Side-chain swaps in a nanobody against an HxlR-type helix-turn-helix protein

The starting design was a 123-residue nanobody (VHH) modelled against an HTH hxlR-type domain-containing protein from Alphaproteobacteria. All structures and outcomes described here were computed, and none was measured in an experiment.

Target sequence, possibly one domain of the protein: MTDDTYLLVSAELALDDIALIKPVLGKIADKWTILILTVLCPQPARFNELKRRLDGITHKSLADALKRLEREGLITRTVLPTSPIGVEYGISPLGRSLRLPFEELCKWARDHRKELGRF

Starting nanobody: EVQLLESGGGEVQPGGSLRLSCAASGFTISDYDMSWYRQAPGKQREWVSVILDDGNTYYAESVKGRFTISRDNAKNTLYLQMSSLRAEDTAVYYCVRLELDEDTPDSPTPKYWGQGTLVTVKP

Here is the predicted structure of the unmutated complex.
Amino acid sequence: MTDDTYLLVSAELALDDIALIKPVLGKIADKWTILILTVLCPQPARFNELKRRLDGITHKSLADALKRLEREGLITRTVLPTSPIGVEYGISPLGRSLRLPFEELCKWARDHRKELGRF
Amino acid sequence: EVQLLESGGGEVQPGGSLRLSCAASGFTISDYDMSWYRQAPGKQREWVSVILDDGNTYYAESVKGRFTISRDNAKNTLYLQMSSLRAEDTAVYYCVRLELDEDTPDSPTPKYWGQGTLVTVKP
């Protein structure tokens, strides 16, 4: 019988940990944040590619989200030495570190799809 | 009332060094992508260097390794340290504030320009 000691250790959340997580959740719970990071995870992208892949997002909403994610250190801009110069967006090391938590959330959502489908 | 005032241009021998300064007023320099452009006589204006609002810097291939862009946020001033100057670097140098607007979301627009400072590298 494989002992599940991970459950006992991982189930101990202190209130101090919740205070650290709460402001982060407020910032990354935006509906576009996960999708932007997902598009950027495999490779950098230009603005119009992001807009095309995020069906239904407006220019303003995408621009505002990219500015916020950049300010929060989750994405970066790089300069393309074209004429005229251009920029592209990439995921930062901090943004990439969210991959595992997001994957676990997705797994949980898939495992409980029938219970969650009333949302 | 965005204003950009360049200084530090002058005449220099090949291999020499100059530092250009750009005093900004009407805005906080660290909130924007700031850039240097130059225009040689009879040629189109060309991009030289940029410092993004996060502090990352980028350079045109022709100046990489010889020029260094920087800023002093307390003085609200942009700099371009030029070294190993060549005759091809002779140009009017412009301090520029770039903007990324809705019409050109992937192409920073050189919207605000200084008056320019002349750098002459004697042949």

Residues are numbered sequentially along each chain, not by an antibody scheme. The nanobody sat against the target's strands and the neighbouring loops and helices. Its framework residue Trp47 lay against target Val79 and Ile85. From CDR2, Val50, Leu52 and Tyr58 gathered around target Val79, with Leu52 also reaching Arg77 and Tyr58 reaching Thr78. Binder Asp33 in CDR1 and Asp53 in CDR2 each formed a salt bridge with target Arg77, although Asp53 also lay near the like charge of target Glu70.

In CDR3, Pro105 rested on target Phe47 and His59, and Pro108 on target Ile85, Gly86 and Val87. Between them, binder Asp106 engaged target Arg46, Phe47 and Val87. Each candidate was made from the incumbent, the best design up to that point, and compared with it.

1. The D106L candidate's predicted affinity for the target decreased sharply. In the incumbent, this CDR3 aspartate formed a salt bridge with target Arg46 and a hydrogen bond to the backbone of Phe47, while its own backbone bonded to Arg46 and Val87. With leucine, the nanobody could not be placed reliably. Leucine has neither charge nor side-chain hydrogen bonding, so the swap probably removed a polar anchor.

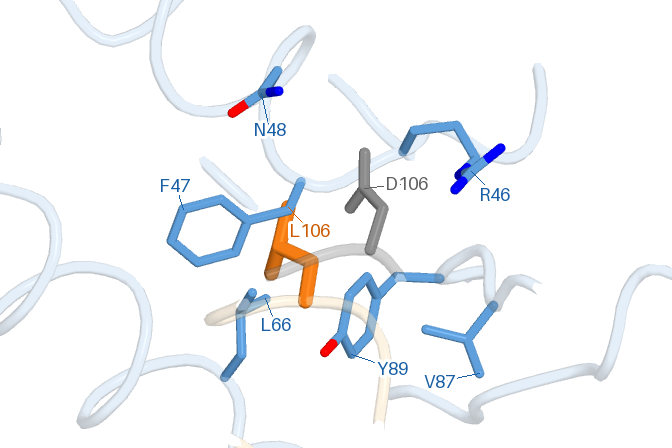
D106L is overlaid on the incumbent's pose, with the old side chain in gray, the new one in orange and target residues, including Arg46, Phe47 and Val87, in blue. Only one of the repeated predictions is pictured each time, with dashes for its possible hydrogen bonds; the discussion ignores those that don't recur across predictions.

2. Modelling suggested that S107Y, in CDR3, left affinity for the target higher than before. Serine had only grazed target Arg46, Ile85 and Gly86, whereas tyrosine lay against Arg46, Pro84 and Gly86. The broad ring plausibly covered surface that serine was too short to reach, outweighing the loss of packing between binder Asp106 and target Phe47. This candidate became the incumbent.

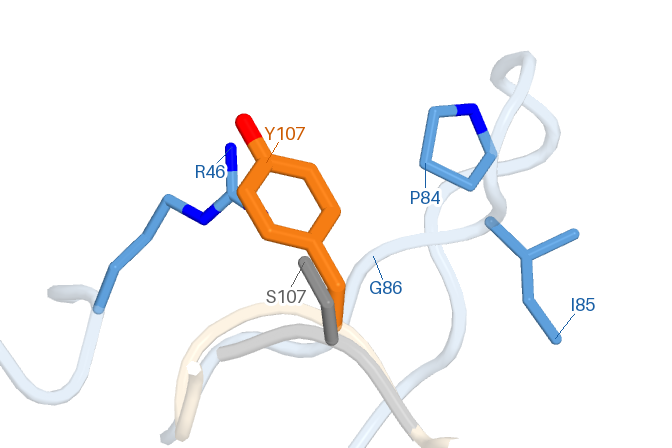
S107Y is shown with target Arg46, Pro84, Ile85 and Gly86.

3. Between L52Y and the incumbent, the advantage in predicted binding went to the incumbent by a wide margin. Leu52 in CDR2 had rested on target Val79, and the tyrosine candidate had no dependable binding geometry. A long, rigid aromatic side chain may have been a poor fit for the space that leucine occupied.

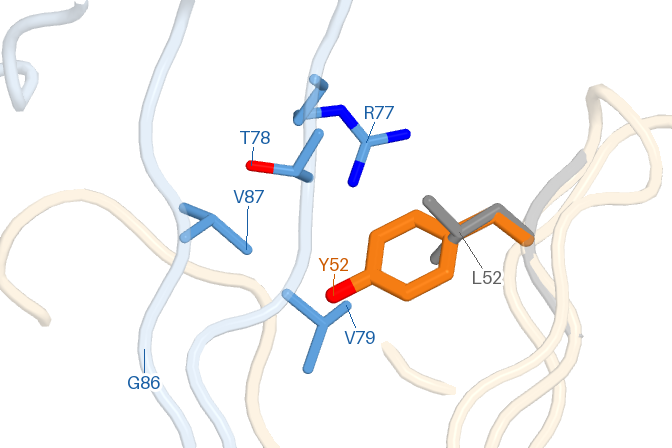
L52Y is overlaid on the incumbent's pose near target Arg77, Thr78 and Val79.

4. When P105G was introduced into CDR3, the modelled complex was far weaker. Proline had pressed against the target's helical residues Phe47 and His59, and with glycine no convincing arrangement emerged. Proline offers a nonpolar ring and restricts the backbone, while glycine does neither. Lost packing, a looser loop or both could have been responsible.

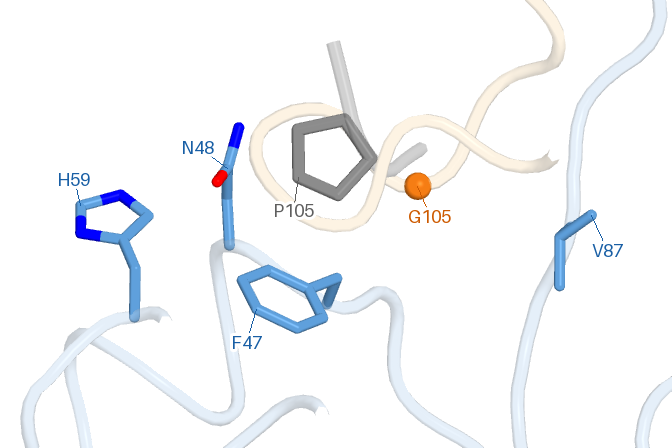
P105G is shown with target Phe47, Asn48, His59 and Val87.

5. The V50E candidate's computed affinity fell steeply. Val50 in CDR2 had made a nonpolar contact with target Val79, and the glutamate candidate's position on the target was uncertain. Burying a carboxylate against a hydrocarbon side chain strips away its water without supplying a polar partner, which was the likely penalty here.

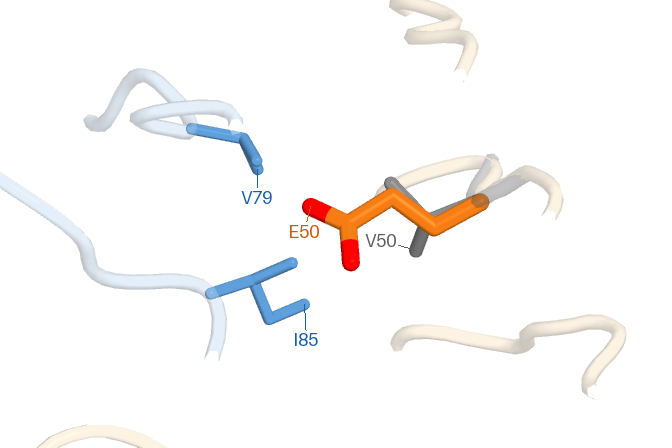
V50E is overlaid on the incumbent's pose beside target Val79 and Ile85.

6. The prediction for D33S, in CDR1, put affinity much lower than before. Aspartate had formed a salt bridge with target Arg77, and with serine the nanobody found no well-defined placement. Serine is polar but shorter and uncharged, so the result suggested that this charge pair was an important part of the interface.

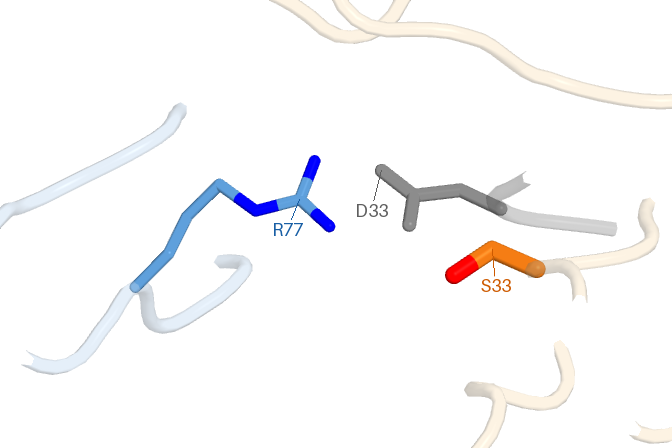
D33S is shown with target Arg77.

7. P108Y, set against the incumbent, took the advantage in predicted binding. This CDR3 proline had lain along target Ile85, Gly86 and Val87. Tyrosine kept the packing against Ile85 and Val87, added a hydrogen bond to target Arg77, and formed a backbone-to-backbone hydrogen bond with Ile85. A ring tipped with a hydroxyl seemed well suited to a nonpolar patch bordered by arginine. Elsewhere, binder Tyr37 and Leu98 gained contact with target Ile85 and binder Trp47 bonded to the backbone of target Thr82, while binder Glu102 lost its packing against target His59. Some of the benefit may therefore have come from a wider settling of the interface. The swap was carried forward.

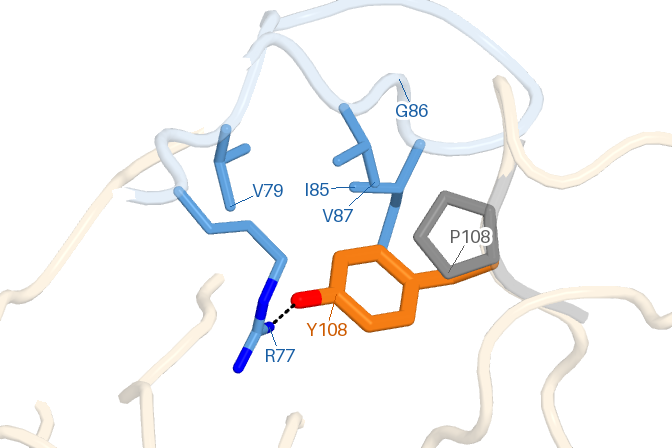
P108Y is shown with target Arg77, Val79, Ile85, Gly86 and Val87.

8. When Y58F in CDR2 and T104N in CDR3 were introduced together, the modelled complex was tighter. Phenylalanine covered target Thr78 and Val79 as tyrosine had, so those contacts did not require the hydroxyl. Binder Thr104 had lacked a steady partner, whereas the asparagine, with its longer reach and amide group, formed a hydrogen bond to target Asn48. Binder Leu52 meanwhile lost its contact with target Val79. The new hydrogen bond and the less polar ring were both plausible contributors, but neither swap was tested alone. Both entered the incumbent.

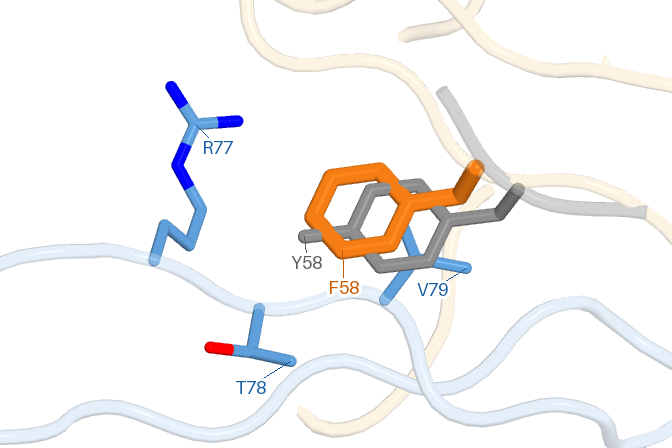
Y58F is shown with target Arg77, Thr78 and Val79.

9. The P105N candidate's expected affinity decreased. Asparagine still touched target Phe47 but gave up proline's contact with His59, and the backbone hydrogen bond from binder Glu102 to that histidine also disappeared. The setback was smaller than with glycine. Together, the two swaps suggested that a side chain here preserved some of the fit, while proline best held this part of CDR3 against both target residues.

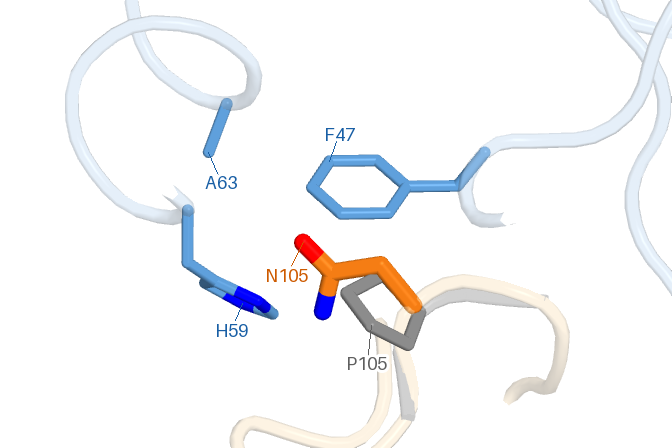
P105N is shown with target Phe47, His59 and Ala63.

10. Modelling suggested that L52F left affinity lower than before. In the incumbent, this CDR2 leucine leaned on target Arg77, whereas phenylalanine touched Arg77, Thr78 and Val79. The broader contact did not explain the decline. Since tyrosine had also fared badly, and more so, an aromatic ring may have crowded this site.

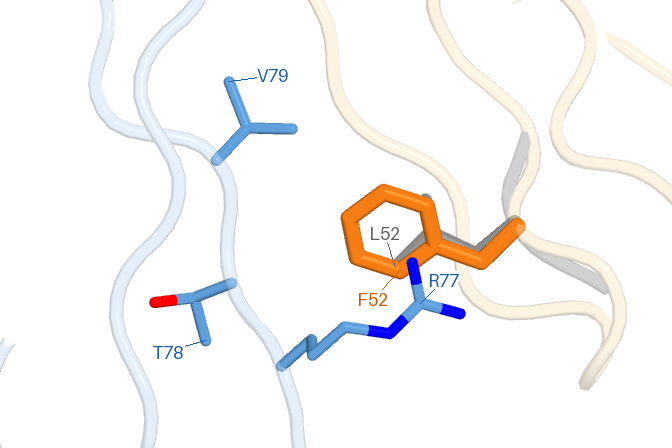
L52F is shown with target Arg77, Thr78 and Val79.

11. N104D against the incumbent was a tie in predicted binding. At this CDR3 position, both asparagine and aspartate formed a hydrogen bond to target Asn48. The two are similar in shape and both can accept such a bond, which apparently mattered more than charge. The incumbent kept Asn104.

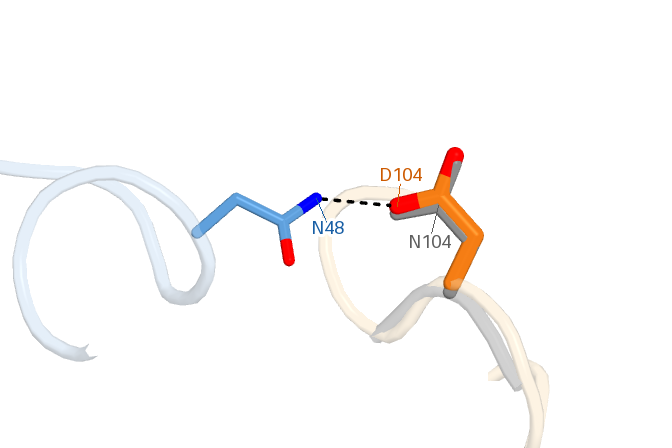
N104D is shown with target Asn48.

12. When D101N was introduced, the computed complex was about as tight as before. Neither side chain at this CDR3 position made lasting contact with the target, so removing the charge presumably had little to disturb. The swap was not carried forward.

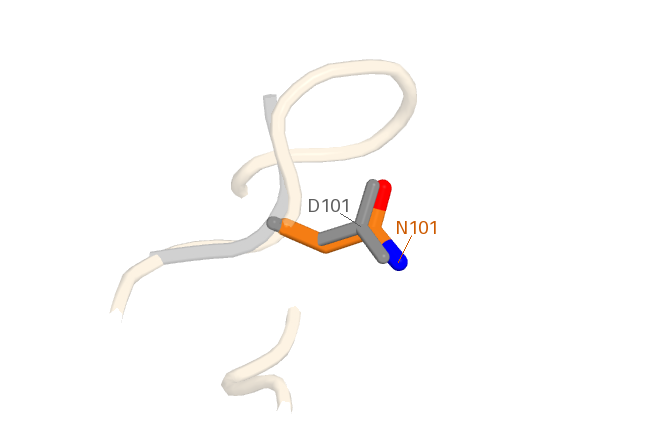
D101N is shown with no target residue near enough to be drawn.

13. The D106S candidate's predicted affinity dropped greatly. Serine retained the backbone hydrogen bonds to target Arg46 and Val87, the packing against Arg46 and the bond to the backbone of Phe47. It lost the incumbent aspartate's hold on target Asn48, which comprised packing and hydrogen bonds to both side chain and backbone. Read alongside D106L, this implied that polarity alone was insufficient and that the site favored aspartate's branched, charged carboxylate.

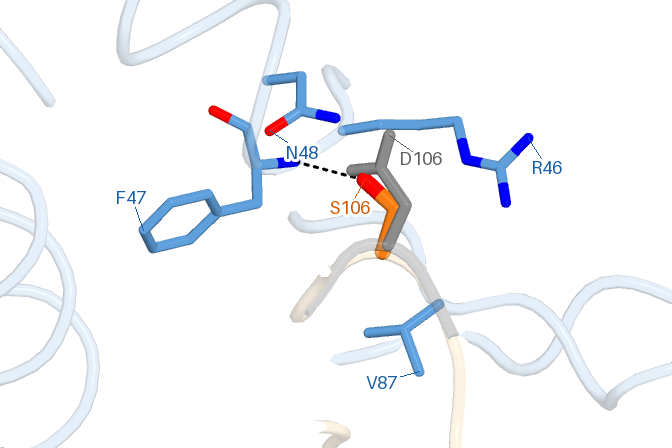
D106S is shown with target Arg46, Phe47, Asn48 and Val87.

14. The prediction for K111D left affinity roughly where it was. This CDR3 position had no stable contact with the target before or after the swap, which was probably why even a charge reversal was tolerated. Lys111 stayed in the incumbent.

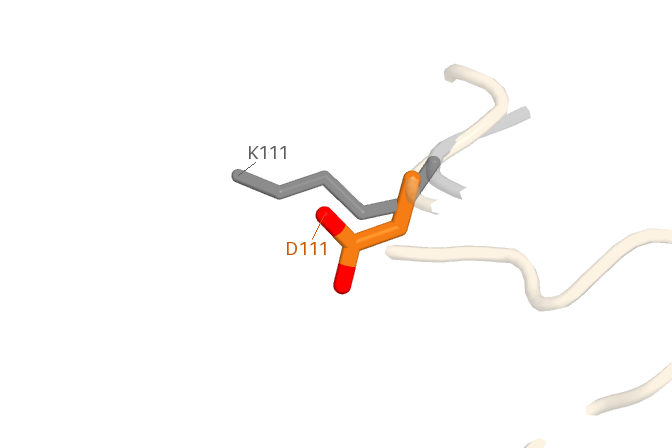
K111D is shown with no target residue close enough to appear.

15. D53N and the incumbent came out about even in modelled binding. This CDR2 aspartate lay near the negative charge of target Glu70, and the neutral asparagine only brushed that residue. Removing a like-charge pairing can help, but any repulsion here may have been weak or screened by water. The incumbent was retained.

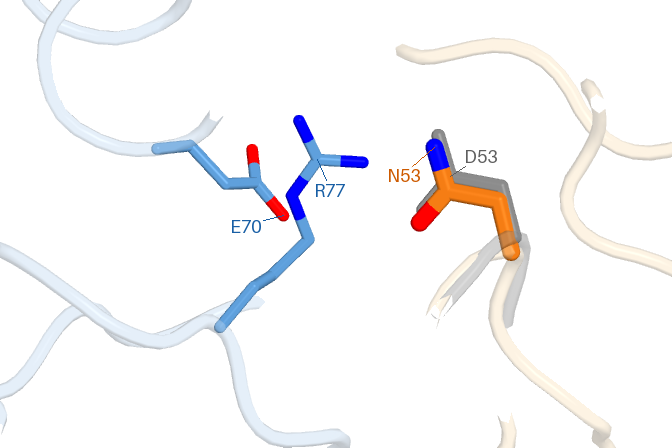
D53N is shown with target Glu70 and Arg77.

The best design of the series carried Y58F, T104N, S107Y and P108Y. It ranked far above the start in predicted binding, and its interface was modelled with confidence.

Final nanobody: EVQLLESGGGEVQPGGSLRLSCAASGFTISDYDMSWYRQAPGKQREWVSVILDDGNTFYAESVKGRFTISRDNAKNTLYLQMSSLRAEDTAVYYCVRLELDEDNPDYYTPKYWGQGTLVTVKP

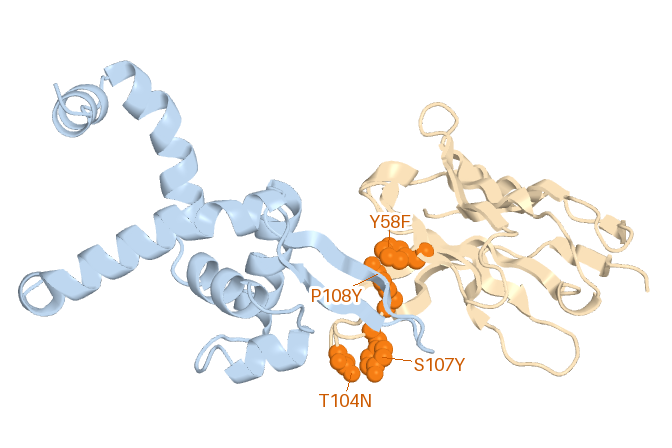
The whole final complex is shown with the target in pale blue, the binder in pale orange and the side chains changed by Y58F, T104N, S107Y and P108Y as orange spheres.

For this target, the predictions favored a CDR3 with proline at binder position 105, against target Phe47 and His59, and aspartate at 106, hydrogen-bonded to the target stretch from Arg46 to Asn48. They preferred tyrosines at 107 and 108, covering the target from Pro84 to Val87, with Tyr108 also reaching Arg77. At binder position 104, asparagine and aspartate served about equally as partners for target Asn48.

Outside CDR3, the predictions favored binder Asp33 opposite target Arg77 and nonpolar side chains over the target strand from Arg77 to Val79: valine at binder position 50, leucine at 52 and an aromatic ring at 58. Framework Tyr37 and Trp47 helped cover target Ile85, though neither was varied. The changes to avoid in the binder were an acid at 50, an aromatic ring at 52, loss of the proline at 105 and loss of the carboxylate at 33 or 106. The charge changes tried at 53, 101 and 111 made little predicted difference.